Reading a nanobody interface on a STAS/SEC14 domain, one swap at a time

The chemical problem at this site is a mixed one. The target, a STAS/SEC14 domain-containing protein from Hymenobacter, presents greasy helix residues (Leu101, Phe104, Ala111) beside a strand running from His125 to Phe129, whose backbone can hydrogen-bond to a partner. Pro120 and Leu130 lie in nearby loops, and Glu134 and Trp138 on another helix. A binder must cover the greasy patches without leaving the polar backbone unsatisfied.

The binder was a nanobody. In its starting form, CDR2 lay over the helix around Leu101, Phe104 and His105, while CDR3 met the strand. There Asn97 hydrogen-bonded through its backbone to His125 and through its side chain to the backbone of Thr126 and Val128. Framework residues Tyr37 and Trp102, with Trp95 of CDR3, covered Pro120.

Structures and outcomes alike were computed, not measured: each effect on binding was judged from how a structure prediction model scored the interface. Whether any design really binds is unknown. Each round altered the best design so far, and only a predicted improvement was carried forward. Numbering is sequential along each chain, not an antibody scheme.

Target sequence: MLPFPTTVTEAYLTQYRPDLHILILRWLRPQTMPEIQASYAQLLVLSQEYGCARWLLDGRREGPLDLAVTHWLSDFFFPEAVRALAPQRVYMAALSSPARLQQFHSDATVAPAVTRALAPEQPYHTAVFLTEAEALIWLDAQPR
Starting binder sequence: EVQLVESGGGLVQAGGSLRLSCVASGIDIDHTLMAWYRQPPGNERDWVATIFLGFIVYADSVKGRFTVSRDNAKNTLYLQMNSLEPEDTATYYCWDNQSNIWGQGTLVTVSS

This is the structural model for those sequences.
Amino acid sequence: MLPFPTTVTEAYLTQYRPDLHILILRWLRPQTMPEIQASYAQLLVLSQEYGCARWLLDGRREGPLDLAVTHWLSDFFFPEAVRALAPQRVYMAALSSPARLQQFHSDATVAPAVTRALAPEQPYHTAVFLTEAEALIWLDAQPR
Amino acid sequence: EVQLVESGGGLVQAGGSLRLSCVASGIDIDHTLMAWYRQPPGNERDWVATIFLGFIVYADSVKGRFTVSRDNAKNTLYLQMNSLEPEDTATYYCWDNQSNIWGQGTLVTVSS
């Protein structure tokens, strides 16, 4: 088997799976805002290179949900990605942790921002999972 | 194919209660993030509540008055609405995050 294109840093990894036609972004530890922005910028570069708008976003090792990150993603980065990858629709399987779900449940400052980022009216589709297997099955069902 | 069918809407006096149902087919409701939304007449759709894996979040406007629950055997999501106010008048929709499918909606009218 030929190795798949993979980039690993101390903070995150990216991988293109040509067999699945998906891009994987895994955060390996909690990230600062500049590190999050760098990881998503790399993801978009790879999306354009491989013509792939189907993303597995593995946040199971990421820190707490953050209001500024959520707004930056929903208001700036994701709309730009949608424009850059048009006419493909962007599909994101967000792989989360129990700690992040608990925060979503209990933190009134974060919950509305996350709800808006997940809203059905967005020009992209983000679905939430706790297991990688379910996330991959869902991505496989989305348009290529 | 995912389908969601809401029911239980109707006319109720202020202070009253209603229970809405959302029967799902084509998806297992306890393995997906689901939400209730409502659209007041002539207004934009508003978020009401979200449920995922037993974690439930409510909009401030309904907290303490509305309760989400589910019956996995019937694959049905419920919205129990208590202490209804005229401002709760809306068409209520359930929504499935994975499929991005809405139900047809059920109208709730709260008279003063």
């Amino acid at each position: 088997m030929l190795p798949f294109p993979t980039t690993v840093t101390e903070a995150y990894l990216t991988q293109y799976r040509p067999d699945l036609h998906i891009l994987i972004l895994r955060w390996l530890r909690p990230q600062t805002m500049p590190e999050i922005q760098a990881s998503y910028a790399q993801l978009l570069v790879l999306s354009q290179e491989y013509g792939c708008a189907r993303w597995l976003l593995d946040g199971r090792r990421e820190g707490p949900l953050d209001l500024a990150v959520t707004h930056w993603l929903s208001d700036f980065f994701f709309p730009e990605a949608v424009r850059a990858l048009a006419p493909q629709r962007v599909y994101m399987a967000a792989l989360s942790s129990p700690a992040r779900l608990q925060q979503f449940h209990s933190d009134a400052t974060v919950a509305p921002a996350v709800t808006r980022a997940l809203a059905p009216e967005q020009p992209y589709h983000t679905a939430v999972f706790l297991t990688e297997a379910e996330a991959l099955i869902w991505l496989d069902a989305q348009p290529r | 194919e995912v389908q969601l069918v809401e029911s239980g809407g109707g006319l109720v006096q202020a202070g009253g209660s209603l229970r809405l149902s959302c029967v799902a087919s084509g998806i297992d409701i306890d393995h997906t993030l689901m939400a209730w939304y409502r659209q007041p007449p002539g207004n934009e759709r508003d978020w009401v509540a979200t449920i995922f894996l037993g974690f439930i979040v409510y909009a401030d406007s309904v907290k303490g008055r509305f309760t989400v629950s589910r019956d996995n055997a019937k694959n049905t999501l419920y919205l129990q609405m208590n202490s209804l106010e005229p401002e709760d008048t809306a068409t209520y929709y359930c929504w499935d995050n994975q499929s991005n499918i809405w139900g047809q909606g059920t109208l709730v009218t709260v008279s003063s």

The first round made the swap Val57→Leu in CDR2, where Val57 touched the target's Phe104 and His105. With Leu57 on the binder, predicted affinity decreased relative to the best design so far, which stayed unchanged. Leu57 kept Phe104 but exchanged His105 for Ala111. The longer side chain was probably too bulky for this spot.

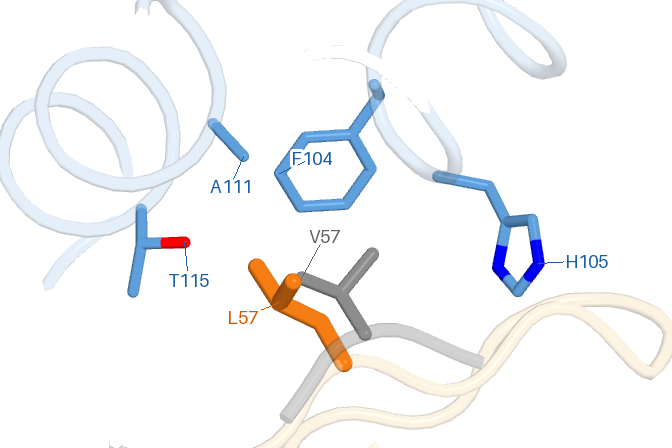
Close-up of binder Val57→Leu near target Phe104, His105, Ala111 and Thr115, with the old side chain gray, the new one orange and the target's residues blue. In every panel, a dashed line is a polar contact in that particular model; the text goes by what most predictions agree on, which may be fewer bonds.

Next came Thr50→Ser, also in CDR2, where Thr50 rested against the target's Phe104. Against the best design so far, the Ser50 variant was predicted to lose on affinity, and Thr50 was retained. Ser50 made no steady contact with the target. Serine lacks threonine's methyl group, which likely supplied the greasy touch on Phe104.

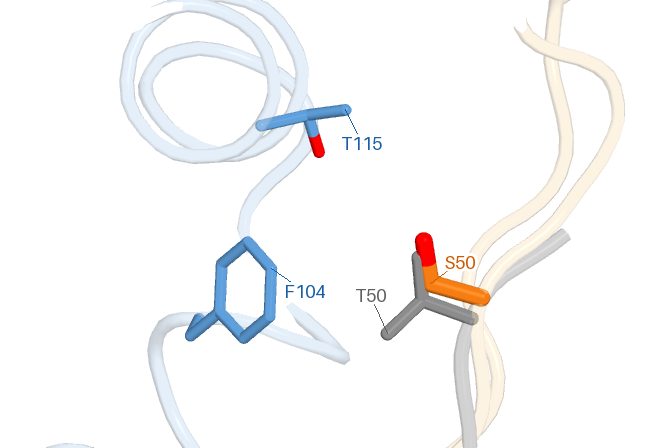
Close-up of binder Thr50→Ser near target Phe104 and Thr115.

The following round turned to CDR3 with Asn100→Phe. Asn100 sat against the target's His125. Predicted binding after the swap was worse than that of the best design so far, so Asn100 stayed. Phe100 still met His125 and nothing new, so the contacts do not explain the loss. The added bulk may simply have fitted poorly.

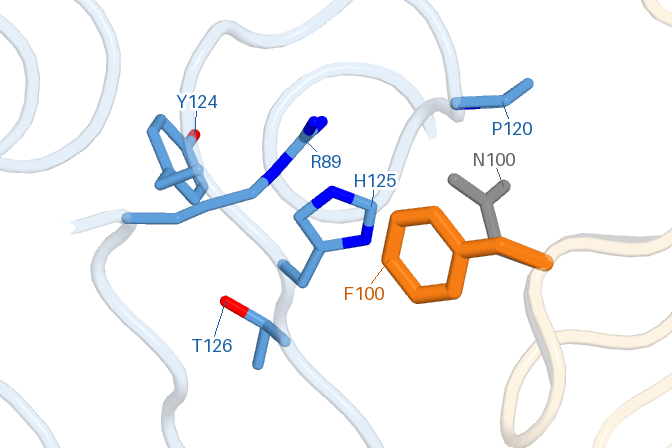
Close-up of binder Asn100→Phe near target Arg89, Pro120, Tyr124, His125 and Thr126.

Position 57 was then revisited with Val57→Ser, again replacing a side chain that touched Phe104 and His105. With Ser57 on the binder, predicted affinity roughly matched that of the best design so far, and Val57 was kept. Ser57 lost His105 but still touched Phe104, and its side chain hydrogen-bonded to that residue's backbone. The new bond may have offset the lost contact.

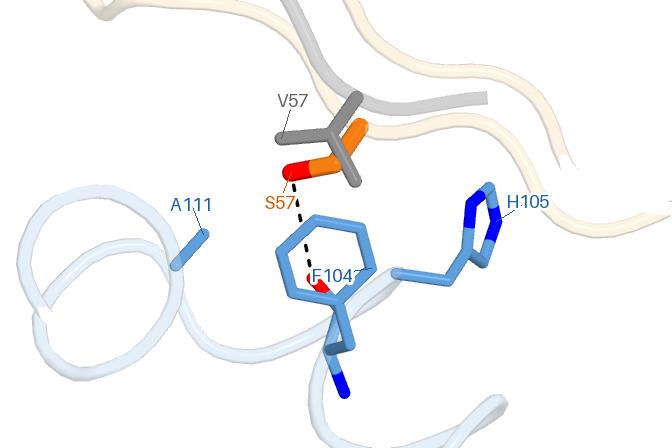
Close-up of binder Val57→Ser near target Phe104, His105 and Ala111.

Four swaps came together in the next round: His31→Arg and Leu33→Trp in CDR1, and Asn97→Phe and Gln98→Val in CDR3. His31 only grazed the target's Glu134, and Leu33 only grazed Leu118 and Val128. Asn97 made the strand hydrogen bonds described above and touched Ala127. Gln98 lay against Phe129 and Trp138, with backbone hydrogen bonds to His125 and Trp138. Against the best design so far, the fourfold variant was predicted to lose on affinity by a wide margin, and none of it was kept. The model settled on no reliable placement, so new contacts cannot be read. Phenylalanine cannot replace the side-chain hydrogen bonds of Asn97, a plausible cause, but no single swap can be blamed.

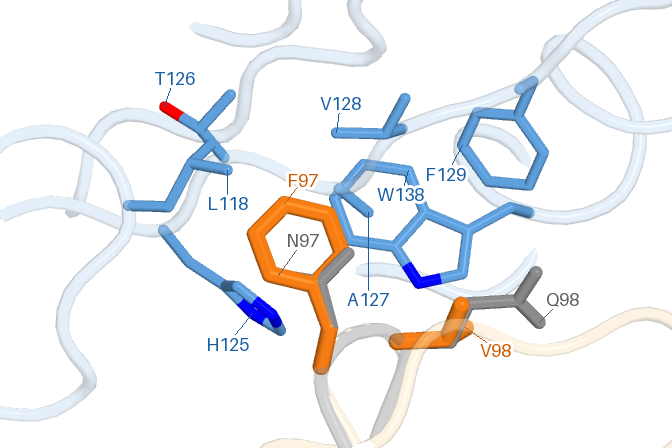
Close-up of binder Asn97→Phe and Gln98→Val, laid onto the earlier design's pose, near target Leu118, His125, Thr126, Ala127, Val128, Phe129 and Trp138.

Gln98→Leu was tried alone next, at the residue lying against Phe129 and Trp138 and bonded through its backbone to His125 and Trp138. Predicted binding after the swap was worse than that of the best design so far, and Gln98 remained. Leu98 kept everything except the backbone hydrogen bond to His125. That loss may have contributed, though one contact is thin evidence.

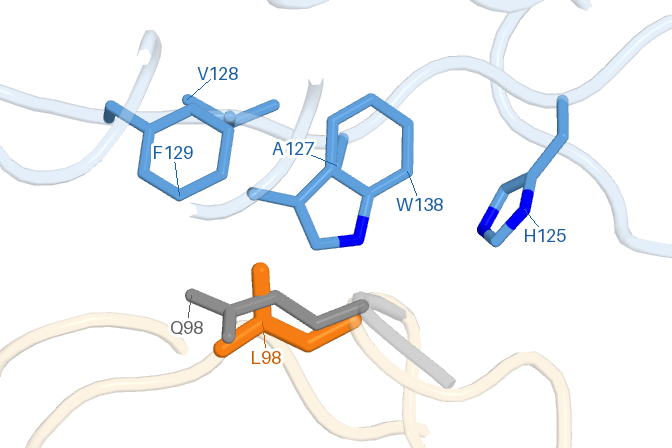
Close-up of binder Gln98→Leu near target His125, Ala127, Val128, Phe129 and Trp138.

Another group of four followed: Leu33→Ile, Thr50→Ile, Phe55→Ala and Gln98→Met. Leu33 grazed Leu118 and Val128, Thr50 touched Phe104, Phe55 covered Leu101, Gln102 and His105, and Gln98 had the contacts just described. With all four on the binder, predicted affinity decreased relative to the best design so far, which was left as it was. Ile33 met Val128, and Ile50 met Phe104 and Thr115. Met98 lost only the bond to His125, while Ala55 held on to His105 alone. Elsewhere, Trp47 reached the target's Pro112, Phe52 reached Phe104 and Val57 reached Ala111. Cutting Phe55 back to a methyl group probably cost greasy cover, but the swaps were not separated.

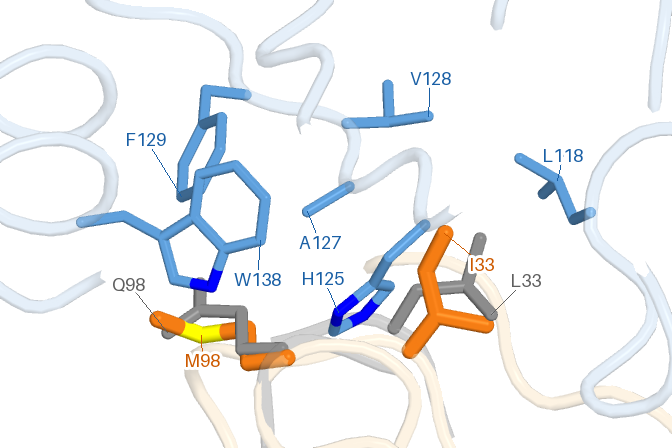
Close-up of binder Gln98→Met and Leu33→Ile near target Leu118, His125, Ala127, Val128, Phe129 and Trp138.

Leu33→Tyr was then tested alone, at the CDR1 residue grazing Leu118 and Val128. Against the best design so far, the Tyr33 variant was predicted to lose on affinity, so Leu33 stayed. Tyr33 touched Phe104 and Leu118, yet the backbone hydrogen bonds from Ile56 and Gln98 to His105 and His125 disappeared. The larger ring may have disturbed its surroundings.

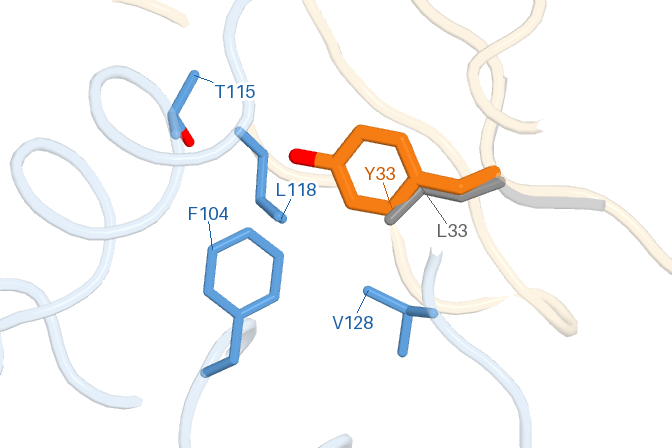
Close-up of binder Leu33→Tyr near target Phe104, Thr115, Leu118 and Val128.

In CDR2, Leu53→Phe replaced a side chain resting on the target's Leu130. Predicted binding after the swap was about on par with that of the best design so far, and Leu53 was kept. Phe53 met the same Leu130, and His31 gained a hydrogen bond to Glu134. One greasy side chain probably served much as well as the other.

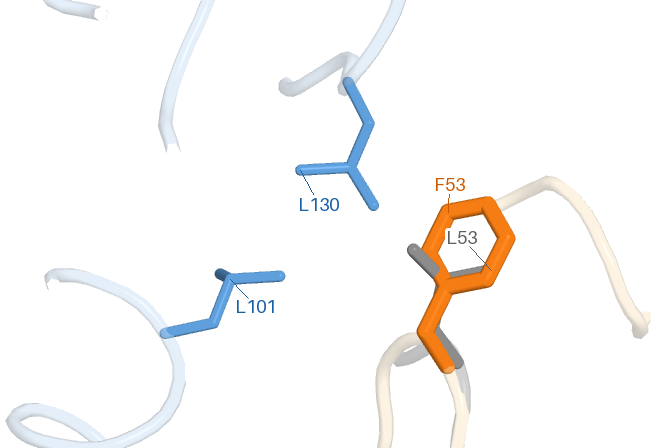
Close-up of binder Leu53→Phe near target Leu101 and Leu130.

Gln98→Asn came next, shortening the side chain that touched Phe129 and Trp138. With Asn98 on the binder, predicted affinity decreased relative to the best design so far, and Gln98 held its place. Asn98 lost the backbone bond to His125, and neighboring Asn97 lost its touch on Ala127 and its side-chain bond to Val128's backbone. That disturbance next door may account for the drop.

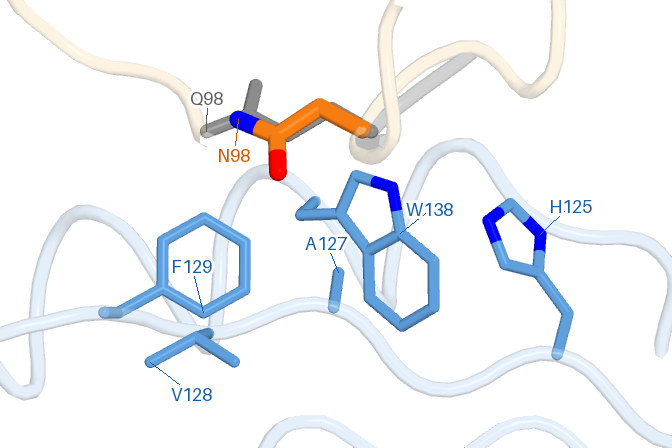
Close-up of binder Gln98→Asn near target His125, Ala127, Val128, Phe129 and Trp138.

The next round combined Phe52→Asn, Leu53→Glu, Ile56→Gly and Asn97→Val. Phe52 covered Leu101 and Val128, Leu53 met Leu130, Ile56 made a backbone hydrogen bond to His105, and Asn97 held the strand. Against the best design so far, this variant was predicted to lose on affinity by a wide margin, and all four swaps were dropped. Again no trustworthy placement emerged. Polar or charged groups facing greasy Leu101, Val128 and Leu130 are a likely problem, but the shares cannot be divided.

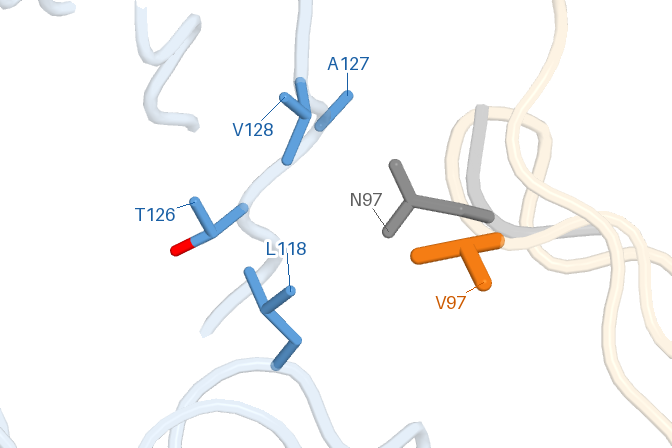
Close-up of binder Asn97→Val, laid onto the earlier design's pose, near target Leu118, Thr126, Ala127 and Val128.

Phe52→Trp followed, at the CDR2 residue covering Leu101 and Val128. Predicted binding after the swap was better than that of the best design so far, and Trp52 was carried forward. It touched Phe129 and Leu130 as well as the original pair. Leu53 also reached Leu101 and Val57 reached Ala111, while Phe55 left Gln102. The larger aromatic surface probably covered more of the greasy patch.

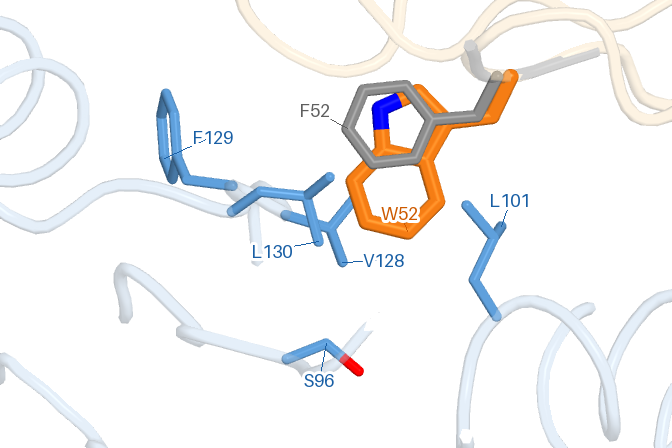
Close-up of binder Phe52→Trp near target Ser96, Leu101, Val128, Phe129 and Leu130.

From this design, four swaps were made together: His31→Thr, Trp52→Ile, Ile56→Ser and Gln98→Pro. His31 had no steady contact, and Trp52 covered Leu101, Val128, Phe129 and Leu130. Ile56 made its backbone bond to His105, and Gln98 touched Phe129 and Trp138 with a backbone bond to the latter. With all four on the binder, predicted affinity increased relative to the best design so far, and the whole set was carried forward. Thr31 grazed Glu134, Ile52 kept only Leu101 and Val128, and Ser56 kept the bond to His105. Pro98 kept Phe129 and the backbone bond to Trp138. Phe55 regained Gln102, while Leu53 left Leu101 and Val57 left His105. Contacts were lost overall, so they do not explain the gain, and no one swap can claim it.

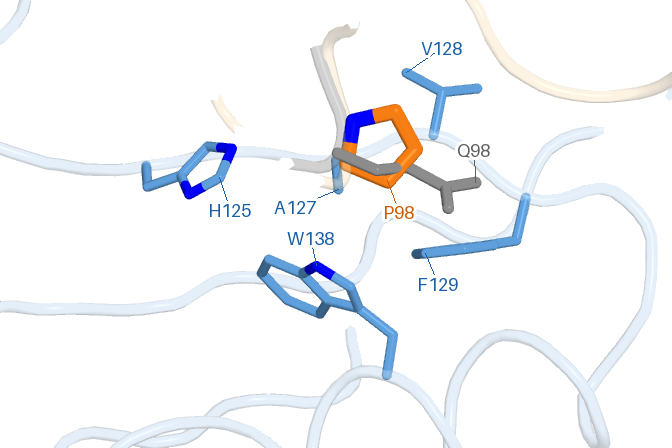
Close-up of binder Gln98→Pro near target His125, Ala127, Val128, Phe129 and Trp138.

Phe55→Val was next, at the CDR2 side chain covering Leu101, Gln102 and His105. Against the best design so far, the Val55 variant was predicted to lose on affinity, and Phe55 stayed. Val55 kept Leu101 and His105 but lost Gln102. A smaller, non-aromatic side chain probably covered too little here.

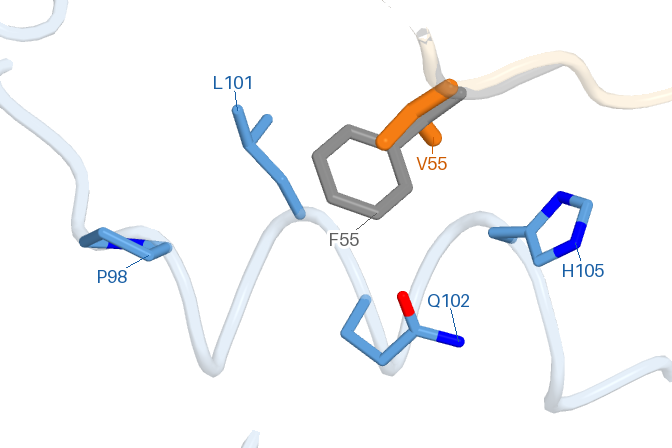
Close-up of binder Phe55→Val near target Pro98, Leu101, Gln102 and His105.

Pro98→Phe then replaced the proline that touched Phe129 and bonded through its backbone to Trp138. Predicted binding after the swap was worse than that of the best design so far, so Pro98 remained. Phe98 kept both interactions and added Ala127 and Trp138. More contact did not help, perhaps because the large ring was awkward to accommodate.

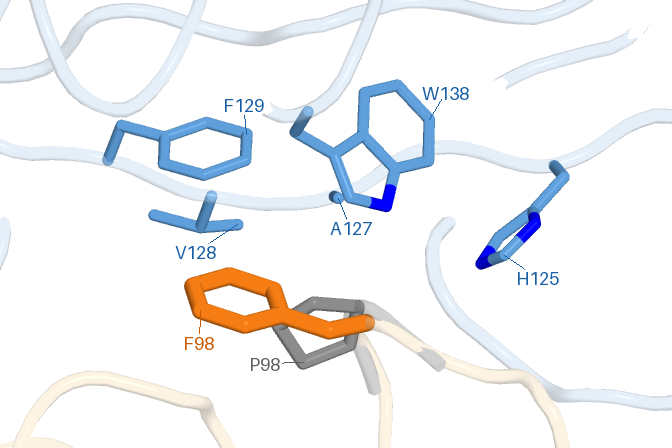
Close-up of binder Pro98→Phe near target His125, Ala127, Val128, Phe129 and Trp138.

Another set of four was Leu33→Asp, Leu53→Ile, Phe55→Tyr and Trp95→Ile. Leu33 now lay against Val128, Leu53 met Leu130, Phe55 covered Leu101, Gln102 and His105, and Trp95 covered Pro120. With these swaps on the binder, predicted affinity decreased greatly relative to the best design so far, and none was kept. No dependable placement was obtained. A charged Asp33 near greasy Val128 is one suspect among four.

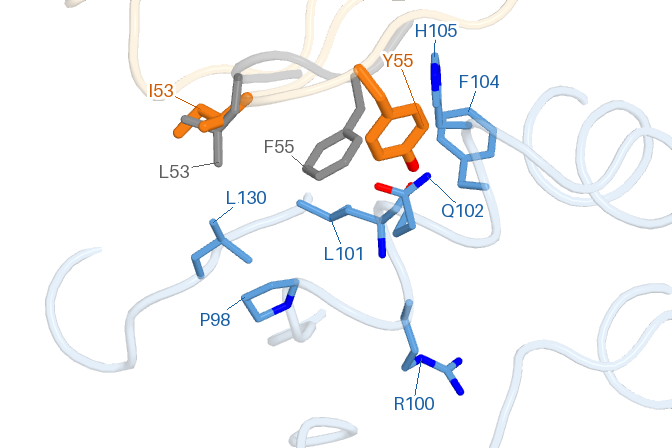
Close-up of binder Phe55→Tyr and Leu53→Ile, laid onto the earlier design's pose, near target Pro98, Arg100, Leu101, Gln102, Phe104, His105 and Leu130.

Val57→Ala returned to the CDR2 residue that now touched Phe104 and Ala111. Against the best design so far, the Ala57 variant was predicted to win on affinity, and it was carried forward. Ala57 kept Phe104 and gave up Ala111. A small, nonpolar side chain probably suits this spot better than a bulkier one.

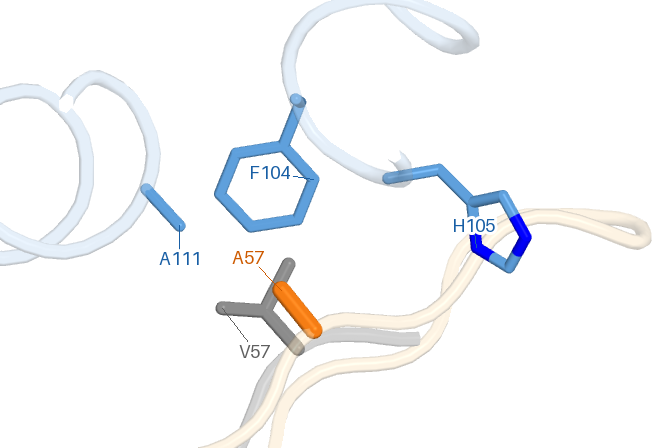
Close-up of binder Val57→Ala near target Phe104, His105 and Ala111.

That was the last round, and its product was the best design overall. It differs from the start by His31→Thr, Phe52→Ile, Ile56→Ser, Val57→Ala and Gln98→Pro, and its predicted binding is far better.

Final binder sequence: EVQLVESGGGLVQAGGSLRLSCVASGIDIDTTLMAWYRQPPGNERDWVATIILGFSAYADSVKGRFTVSRDNAKNTLYLQMNSLEPEDTATYYCWDNPSNIWGQGTLVTVSS

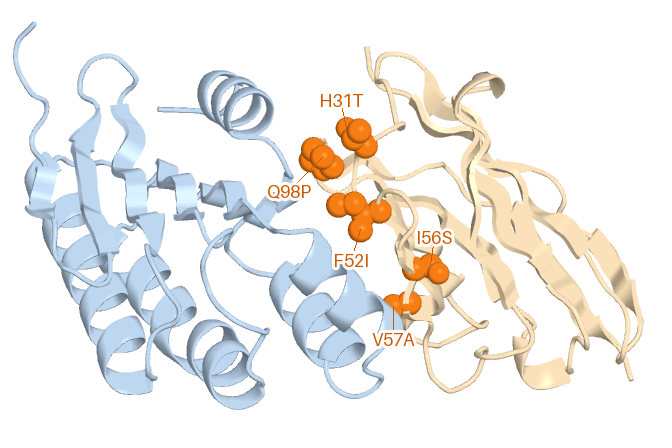
The whole final complex, with the target pale blue, the binder pale orange and the side chains that differ from the start shown as orange spheres.

For this target, the predictions favor a greasy CDR2 over the helix and an orderly CDR3 along the strand. Position 55 favors phenylalanine, since valine alone lost. Position 52 favors a sizable greasy side chain over Leu101 and Val128: tryptophan beat phenylalanine, while isoleucine succeeded only within a group. Position 53 accepts leucine or phenylalanine against Leu130. Position 50 favors threonine over serine, and position 57 favors little bulk: leucine lost, serine tied and, in a later design, alanine won.

In CDR3, Asn97 offers a side chain able to hydrogen-bond to the strand's backbone. Its replacements failed only in groups, so its importance is inferred. At position 98, leucine and asparagine lost to glutamine, and phenylalanine lost to proline, which itself arrived in a winning group. Asn100 is better left alone than made phenylalanine. In CDR1, Leu33 is favored over tyrosine, and Thr31 hydrogen-bonds to Glu134 in the final model, though its own effect was never isolated. The cover over Pro120 from Tyr37, Trp95 and Trp102 is worth keeping, though it was hardly tested. The things to avoid are extra bulk at 33, 57 and 100, trimming at 50 and 55, and, more tentatively, charged side chains facing the greasy patches.